# Reading an antibody interface on AriR, one mutant at a time

An isoleucine on one helix of AriR, a two-component-system connector protein from Gammaproteobacteria, lay at the centre of this binding site. Other nonpolar side chains sat beside it, with polar and charged groups around the edges. The binder was an antibody Fv, a pair of heavy-chain and light-chain variable domains.

The target sequence: MMVKMMNTAITQQPDIYSALPDHVLSDYFRHAGDALAEEAMVLGAAIRHILIKGEHINNKNIILSLIQTLEVTDDIVHADVIRKTLEIVVGHTIDDI

The starting design: VH: QVQLQESGPGLVKPSETLSLTCTVSGFSITSGLWHWVRQAPGKGLEWLGVIYGRVPLNYNTPFTSRLTISVDTSKNQFSLKLSSVTAADTAVYYCARSELLSIDHWGQGTLVTVSS VL: EIVLTQSPDFQSVTPKEKVTITCRASQSVDNYLHWYQQKPDQSPKLLIKHASKLLSGIPSRFSGSGSGTDFTLTINSLEAEDAATYYCQQFGGDPGTFGQGTKLEIK

The predicted pose of the binder on its target:
Amino acid sequence: MMVKMMNTAITQQPDIYSALPDHVLSDYFRHAGDALAEEAMVLGAAIRHILIKGEHINNKNIILSLIQTLEVTDDIVHADVIRKTLEIVVGHTIDDI
Amino acid sequence: QVQLQESGPGLVKPSETLSLTCTVSGFSITSGLWHWVRQAPGKGLEWLGVIYGRVPLNYNTPFTSRLTISVDTSKNQFSLKLSSVTAADTAVYYCARSELLSIDHWGQGTLVTVSS
Amino acid sequence: EIVLTQSPDFQSVTPKEKVTITCRASQSVDNYLHWYQQKPDQSPKLLIKHASKLLSGIPSRFSGSGSGTDFTLTINSLEAEDAATYYCQQFGGDPGTFGQGTKLEIK
């Protein structure tokens, strides 16, 4: 019960982060809470889009989905949210070499 | 002014690895998307793959087992390696840039011939 | 893979005529469809992005339309300099793909 209650404010976002294999990225968004609420919604939409297409959830597919969304987004304010989300995901994507 | 220049061997033997480098000037390679596209003589354009920053985002399905795209940020370059080549891989290879998903800058292309 | 099929493959045209090139996608690509022009021995050049957005510096005789699966490039009064091969390209699906090309020649 206490562990659930401690995580309640963090998990008020849609809990599609559980499908995200990158635990560092998902924890980053969970701990940011309201500070990244709009970016978390954009991330959640990208994850949902990938799931509907039946593709793997990974940071590369999330980056591609965000770029596709940004391409068709005319609203400058919303585009800035997508860009910030994209920057966060890219920054959490590790190059093995 | 953004410029892209392909470099590498123009002749590669069958079964060996085709290796090309694109040198980018006038723009940071960490900004935008970087593509490899090829065109066999007398044929259409064939997209090979794209990288964003240091992250290879996607490869065209027939190439997923043979193709590697990589980046060297210190040299502002990105590279193509295509293994196990055959005569069917003879083509002009273009490196290219897009801000998003429409390709707005192209290199001049380099012909690579796969022949004994 | 999303296949883009262009029509026609080849057309010989008279200057000042209206030319229409079509691109049909095997699955919906929404508006993630772009048009390129390639003249002989040159690199491709982006003409239209996002199905209908004409790039700066491209003559207004070029226009694009469509969404989903059916797209059209129109050249409203063909000039001799428009003799080239035209490609549609999509990134609405994974992976991105090109159409097979449409070659225009001047009669």
């Amino acid at each position: 019960m206490m562990v659930k209650m401690m995580n309640t404010a963090i998990t008020q976002q849609p809990d599609i982060y559980s499908a995200l294999p990158d635990h560092v990225l998902s924890d980053y968004f969970r701990h940011a809470g309201d500070a990244l609420a709009e970016e978390a919604m954009v991330l959640g939409a990208a994850i949902r889009h990938i799931l509907i297409k039946g593709e793997h959830i990974n940071n590369k597919n999330i980056i591609l989905s965000l770029i596709q969304t940004l391409e068709v987004t005319d609203d400058i304010v919303h585009a800035d949210v997508i860009r910030k989300t994209l920057e966060i995901v890219v920054g959490h994507t590790i190059d093995d070499i | 002014q953004v410029q892209l220049q392909e470099s590498g061997p123009g002749l590669v033997k069958p079964s060996e690895t085709l290796s090309l480098t694109c040198t980018v000037s006038g723009f940071s390679i960490t900004s935008g998307l970087w593509h490899w596209v090829r065109q066999a003589p007398g044929k259409g354009l064939e997209w090979l793959g794209v990288i964003y920053g240091r992250v290879p985002l996607n490869y065209n399905t027939p190439f997923t087992s043979r193709l590697t795209i990589s980046v060297d940020t210190s040299k502002n370059q990105f590279s193509l390696k295509l293994s196990s080549v055959t005569a069917a891989d003879t083509a002009v290879y273009y490196c290219a840039r897009s801000e998003l998903l429409s390709i707005d800058h192209w290199g001049q292309g380099t012909l690579v011939t796969v022949s004994s | 893979e999303i296949v883009l099929t262009q029509s026609p493959d080849f057309q010989s045209v008279t200057p000042k005529e209206k030319v229409t090139i079509t691109c049909r996608a095997s699955q919906s690509v929404d508006n993630y469809l772009h048009w390129y022009q390639q003249k002989p021995d040159q690199s491709p050049k982006l003409l239209i992005k996002h199905a209908s957005k004409l790039l700066s510096g491209i003559p207004s005789r070029f226009s694009g339309s469509g969404s989903g699966t059916d797209f059209t490039l129109t050249i409203n009064s063909l000039e001799a300099e428009d003799a080239a091969t035209y490609y549609c390209q999509q990134f609405g699906g994974d992976p991105g793909t090109f159409g097979q090309g449409t070659k225009l020649e001047i009669k």

Every structure and every shift in binding described here came from computation, and none was checked by experiment. Residues are numbered sequentially along each chain, not by an antibody convention. Each mutant was built from and compared with the working design, the best variant up to that point.

## Around the central helix

The first mutant was heavy-chain L33F+V55Q. L33 had rested on the central isoleucine, target I67, and V55 on target K60 and T93. Predicted binding was far weaker, and no reliable bound structure emerged. A bulky ring may have crowded I67, or glutamine may have fitted poorly in place of valine, but the pair could not be separated.

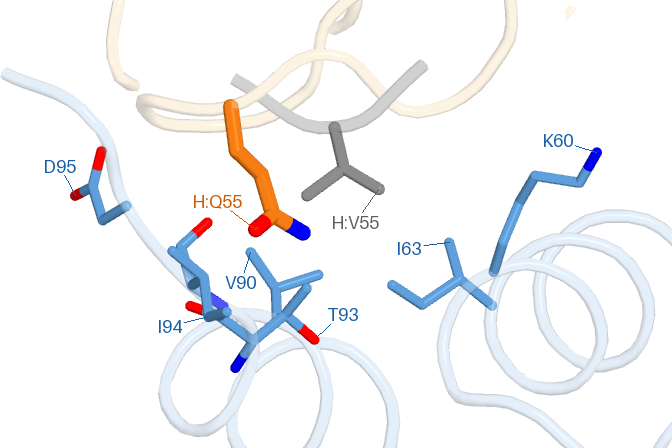
Heavy-chain V55Q near target K60 and T93, with the old side chain in gray, the new one in orange and target residues in blue. Only one of the repeated predictions is pictured each time, with dashes for its possible hydrogen bonds; the text follows the consensus of the predictions, so the two can differ.

Light-chain H50E+G92Q changed residues that had only grazed target E71 and Q68, respectively. The predicted effect was negative. The binder's placement was uncertain, though putting a glutamate near target E71 could plausibly have caused repulsion.

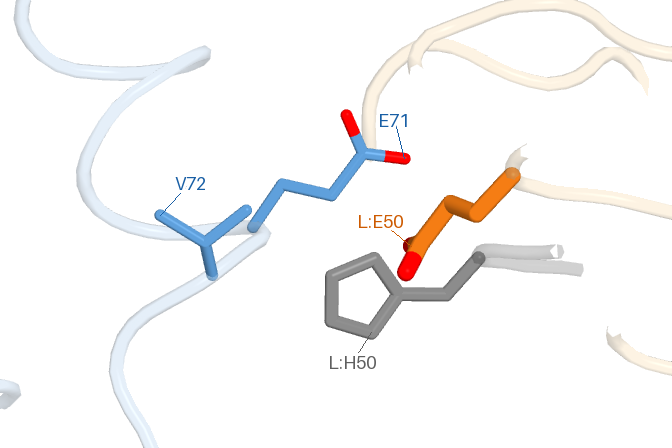
Light-chain H50E beside target E71 and V72.

Heavy-chain L33N replaced the leucine on target I67 with a polar residue of similar size. The modelled interface deteriorated, leaving no dependable contacts to inspect. An amide that prefers water or hydrogen-bond partners was probably a poor neighbour for isoleucine.

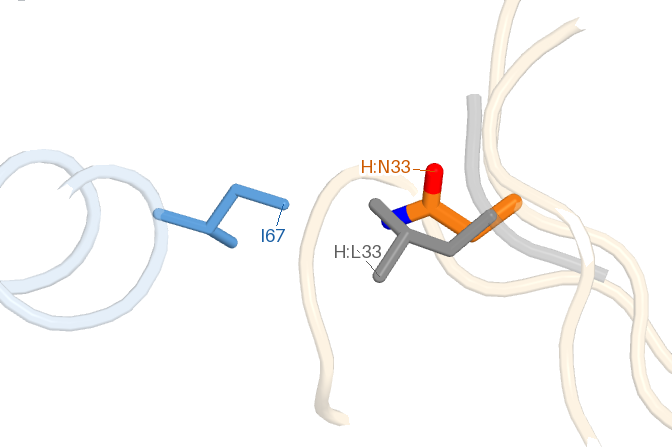
Heavy-chain L33N next to target I67.

Heavy-chain L33Y+L57W put aromatic rings in place of L33, on target I67, and L57, on target K60 and I63. This had a large negative predicted effect, and the complex could not be modelled with confidence. Either ring may have needed more room than the helix allowed.

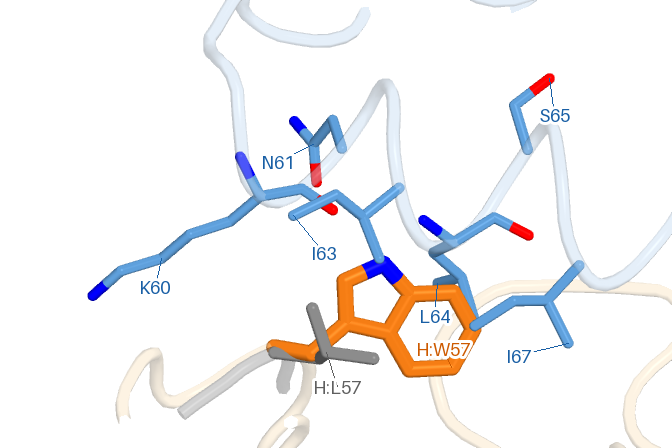
Heavy-chain L57W, laid onto the earlier design's pose, with target K60, I63, L64 and I67.

## The nonpolar patch and its borders

Heavy-chain Y52S removed a ring that had spanned target I63, I67, L86 and V90. Predicted binding became much weaker, with no trustworthy model of the complex. Serine kept a hydroxyl but presumably could not cover this broad hydrophobic surface.

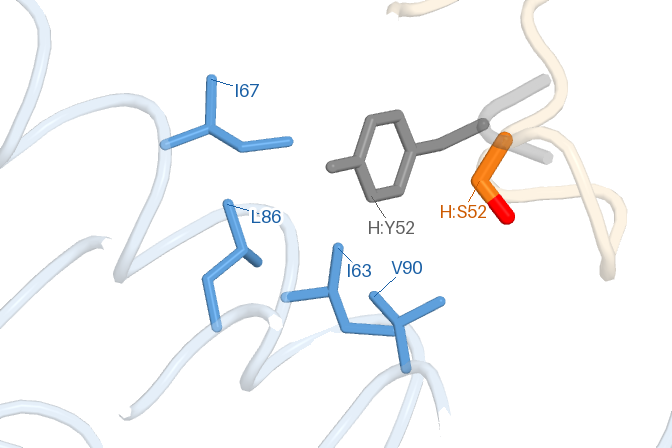
Heavy-chain Y52S with target I63, I67, L86 and V90.

The next mutant combined heavy-chain Y52N + light-chain D94N. The tyrosine had covered that same patch, while the aspartate had sat near the like charge of target E55. The modelled interface deteriorated and its geometry was unresolved. Any benefit from removing the charge was probably outweighed by losing the ring.

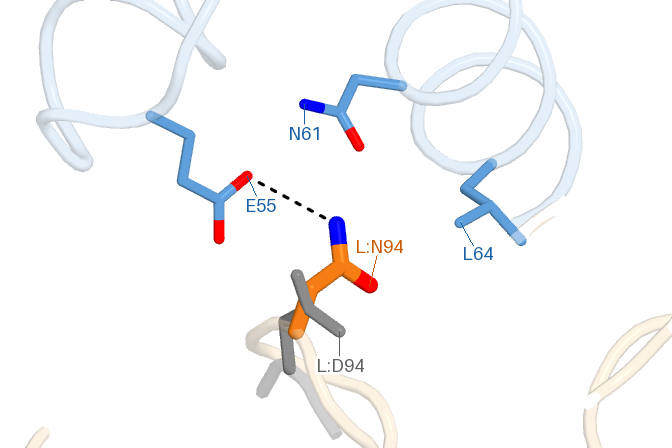
Light-chain D94N near target E55, N61 and L64.

In heavy-chain L57W + light-chain H50Y, the old leucine had leaned on target K60 and I63, and the histidine had brushed target E71. The predicted effect was strongly negative, again without a credible pose. Both mutants carrying this tryptophan fared badly, which suggested crowding, although it was never tried alone.

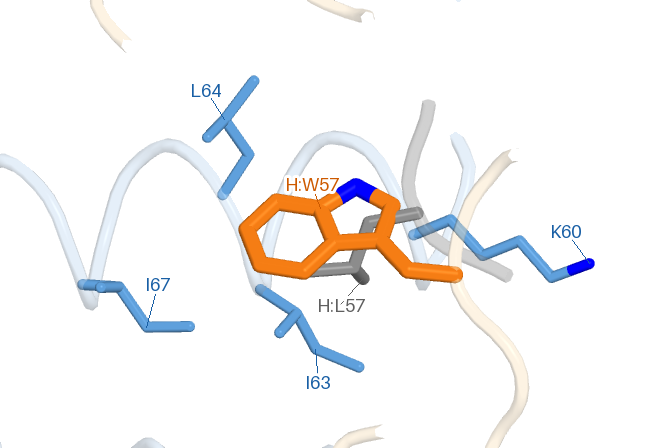
Heavy-chain L57W beside target K60, I63, L64 and I67.

## The rim near target E55 and K60

Light-chain D94Y exchanged the aspartate near target E55 for a large, uncharged side chain. Predicted binding was stronger, and this mutant replaced the start as the working design. The tyrosine settled against target L64. Reaching that leucine was a likely source of the gain, perhaps helped by easing repulsion from E55.

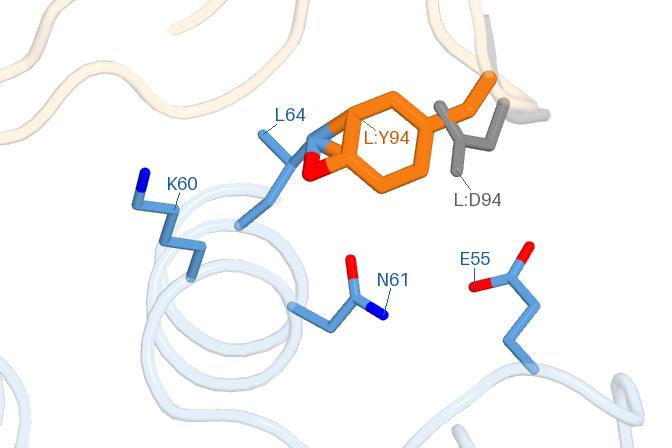
Light-chain D94Y with target E55, K60, N61 and L64.

Heavy-chain P56Q+S102Y altered a proline whose backbone had hydrogen-bonded to target K60 and a serine in faint contact with target E71. The modelled interface deteriorated. Glutamine preserved the backbone bond and tyrosine lay against E71, so the contacts did not explain the loss.

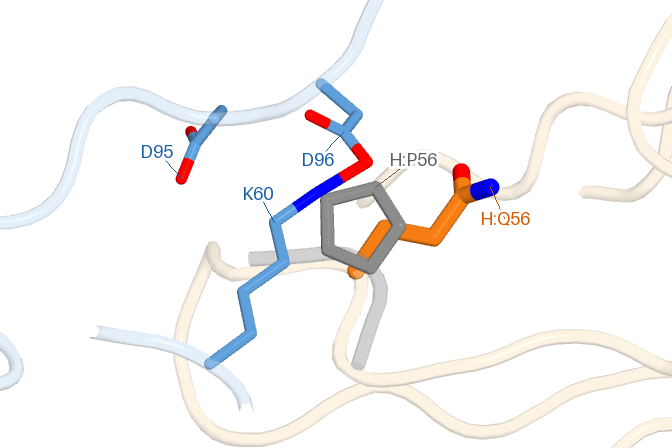
Heavy-chain P56Q near target K60, D95 and D96.

In light-chain D30S+Y94T, the aspartate had lacked a steady target partner, whereas the tyrosine had touched target L64. Predicted binding was essentially unchanged, and neither mutation was kept. S30 stayed clear of the target, while T94 retained L64 and hydrogen-bonded to target E55. Heavy-chain Y52 also picked up contact with target I67. A small residue could apparently serve beside L64 too.

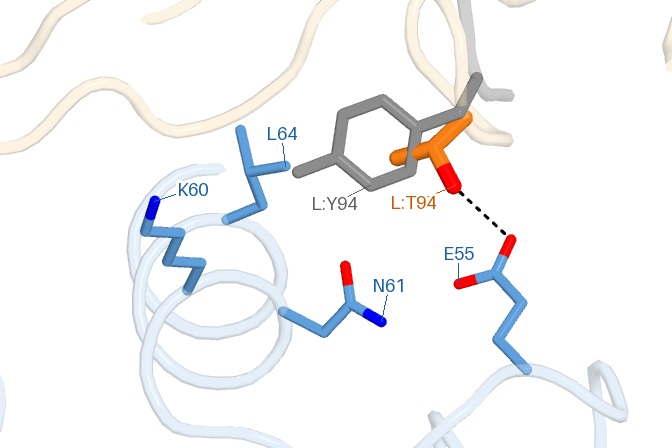
Light-chain Y94T with target E55, K60, N61 and L64.

## The second heavy-chain binding loop

Heavy-chain G53K+N58S changed two CDR-H2 residues, neither of which had made lasting contact with AriR. The predicted effect was positive, and both mutations entered the working design. The new lysine only skimmed target V90 and the serine found no steady partner, so direct contacts explained little. A change in the loop's preferred shape was one possibility, with neither mutation singled out.

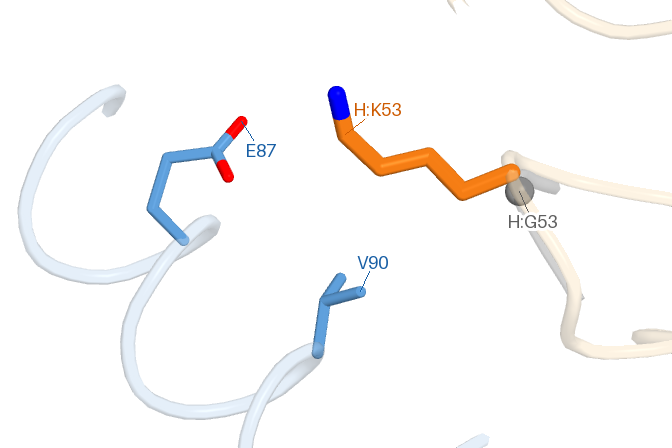
Heavy-chain G53K near target E87 and V90.

Heavy-chain R54G+L57N came next. R54, salt-bridged to target D95 in the starting model, now touched it only lightly, and L57 rested on target I63. The modelled interface deteriorated sharply, and no convincing arrangement was found. Glycine may have loosened the loop, or asparagine may have spoiled a hydrophobic contact.

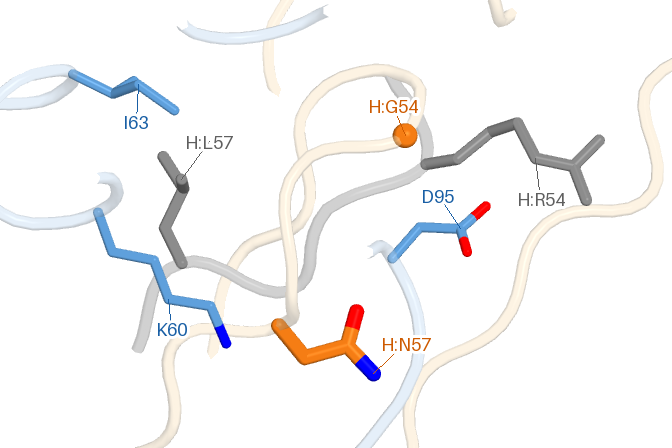
Heavy-chain R54G+L57N, laid onto the earlier design's pose, with target K60, I63 and D95.

## Along the helix and across to the target's tail

Heavy-chain L100I + light-chain Y32F paired two conservative swaps. The leucine had nestled among target I67, L70 and E71. The tyrosine had lain against target Q68 and V72, hydrogen-bonding to the Q68 backbone. Predicted binding was weaker. Isoleucine kept the same neighbours, while phenylalanine lost the hydrogen bond and added contact with E71. Isoleucine branches closer to the backbone and may have fitted less well, but this pair alone could not show that.

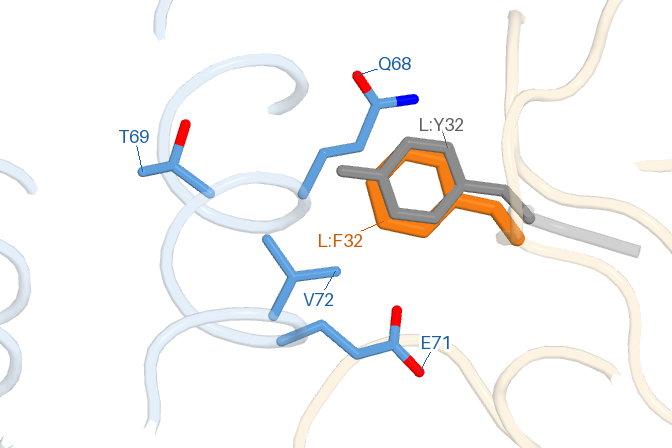
Light-chain Y32F beside target Q68, E71 and V72.

Heavy-chain P56Q + light-chain Y94D changed residues that had both hydrogen-bonded with target K60. The proline had also touched target D95, and the tyrosine had lain across target K60 and L64. The predicted effect was about neutral, so the working design stood.

Glutamine kept the backbone bond and engaged target D96, while aspartate still reached L64. Heavy-chain Y52, R54 and L57 gained contacts with target I63, D96 and K60, respectively. These additions may have offset the missing ring, or reaching L64 may have mattered more than which side chain did it.

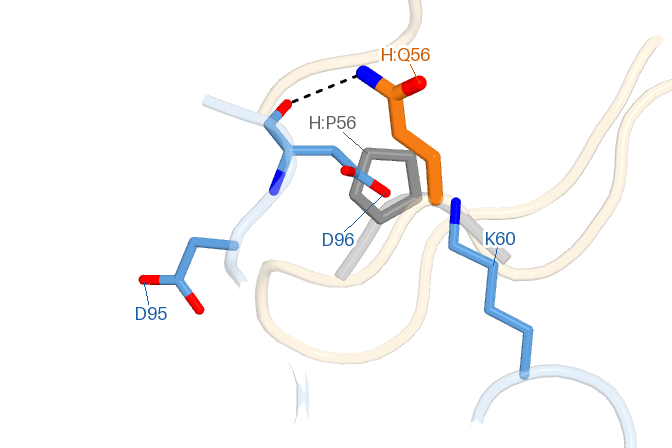
Heavy-chain P56Q with target K60, D95 and D96.

Heavy-chain Y52V put a small hydrophobic residue in place of the ring, which in the working design lay on target L86 and V90. Predicted binding was far weaker, and the binder could not be placed reliably. Together with the serine and asparagine mutants, this suggested that the patch needed the ring's reach and breadth, and that nonpolar character alone was insufficient.

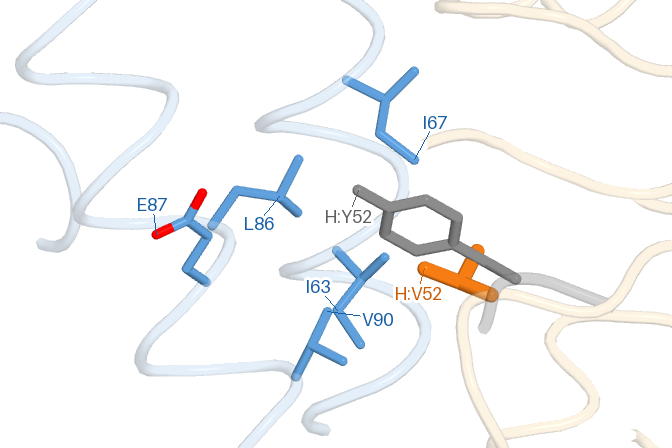
Heavy-chain Y52V with target I63, I67, L86 and V90.

## The light chain at target Q68 and K53

Light-chain Y32F+G92D changed the tyrosine on target Q68 and V72, along with a glycine whose backbone had hydrogen-bonded to target K53 and Q68. The modelled interface improved, and both mutations were carried forward. Phenylalanine held the ring contacts without the hydroxyl's bond to Q68. Aspartate preserved the backbone bonds and added a salt bridge to target K53. From this mutant alone, either change could have been responsible.

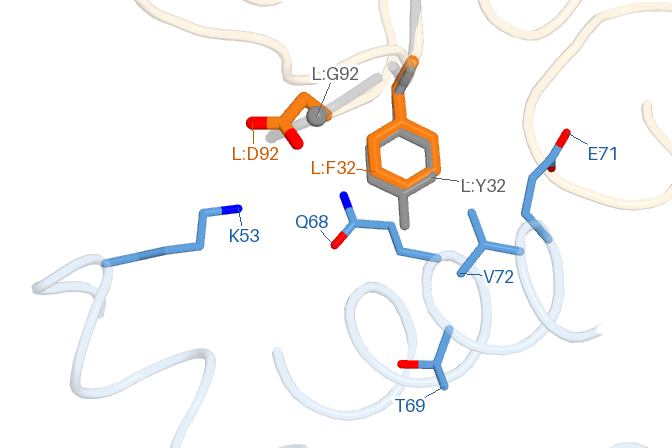
Light-chain Y32F+G92D with target K53, Q68 and V72.

Light-chain D92G removed the side chain bridging to target K53 while leaving light-chain F32 in place. Predicted binding stayed about level, and the working design kept its aspartate. Glycine still made the backbone bonds, so the salt bridge seemed to add little, as is common when water competes for exposed charges. That pointed to light-chain Y32F as the source of the preceding gain, and to heavy-chain L100I as the likely liability in their earlier pairing.

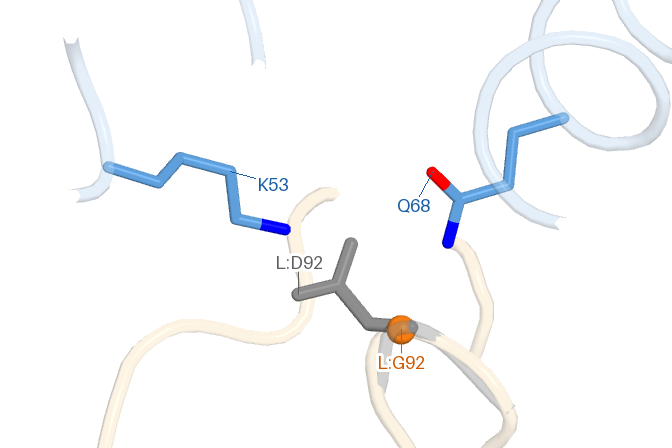
Light-chain D92G beside target K53 and Q68.

Light-chain D92R+G93E reversed the charge facing target K53 and replaced a glycine that had lightly touched target L64 and Q68. The predicted effect was negative. Arginine kept the backbone bond to Q68 but lost the one to K53, whose positive charge it now sat beside. The glutamate lay near target E55, and light-chain Y94 no longer packed against target K60. Repulsion at either new charge was a plausible cause.

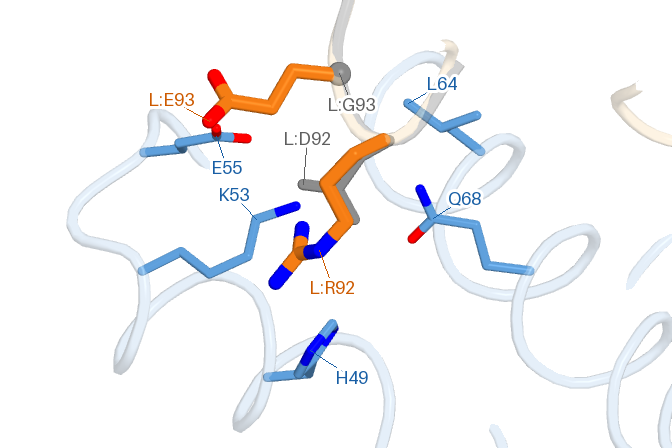
Light-chain D92R+G93E with target K53, E55, L64 and Q68.

## The interface as a whole

The best design overall carried heavy-chain G53K+N58S and light-chain Y32F+G92D+D94Y. Its predicted binding was far stronger than that of the start, although confidence in the modelled interface was only moderate.

The final sequence: VH: QVQLQESGPGLVKPSETLSLTCTVSGFSITSGLWHWVRQAPGKGLEWLGVIYKRVPLSYNTPFTSRLTISVDTSKNQFSLKLSSVTAADTAVYYCARSELLSIDHWGQGTLVTVSS VL: EIVLTQSPDFQSVTPKEKVTITCRASQSVDNFLHWYQQKPDQSPKLLIKHASKLLSGIPSRFSGSGSGTDFTLTINSLEAEDAATYYCQQFDGYPGTFGQGTKLEIK

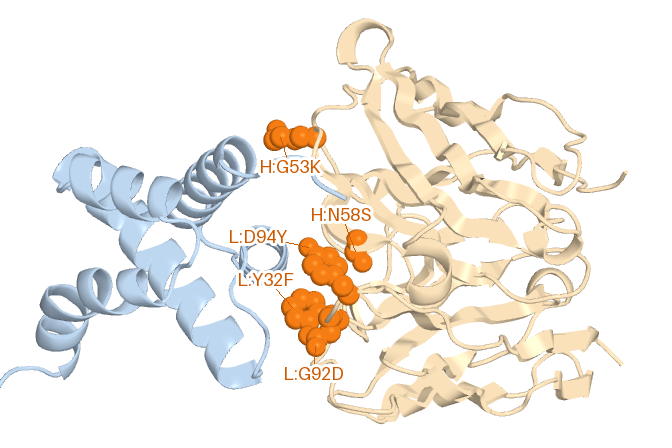
The whole final complex, with the target in pale blue, the binder in pale orange and side chains that differ from the start as orange spheres.

The predictions favored a closely fitted hydrophobic centre. Its clearest requirement was the aromatic ring of heavy-chain Y52 over target I63, L86 and V90. Leucine was preferred at heavy-chain 33, on target I67, and probably at 57 and 100, where the evidence came from paired mutations. Heavy-chain L101 also lined the helix but was never varied. Heavy-chain K53 and S58 were favored as a pair, for unclear reasons.

On the light chain, the models favored phenylalanine at 32 against target Q68 and V72, and a residue at 94 that reached target L64, such as tyrosine or apparently threonine. At light-chain 92, glycine and aspartate supplied the backbone hydrogen bonds and served about equally well.

The predictions argued against shrinking heavy-chain Y52 or making heavy-chain L33 polar. Less directly, they also argued against bulky rings at heavy-chain 33 and 57, and against adding like charges beside target K53, E55 or E71.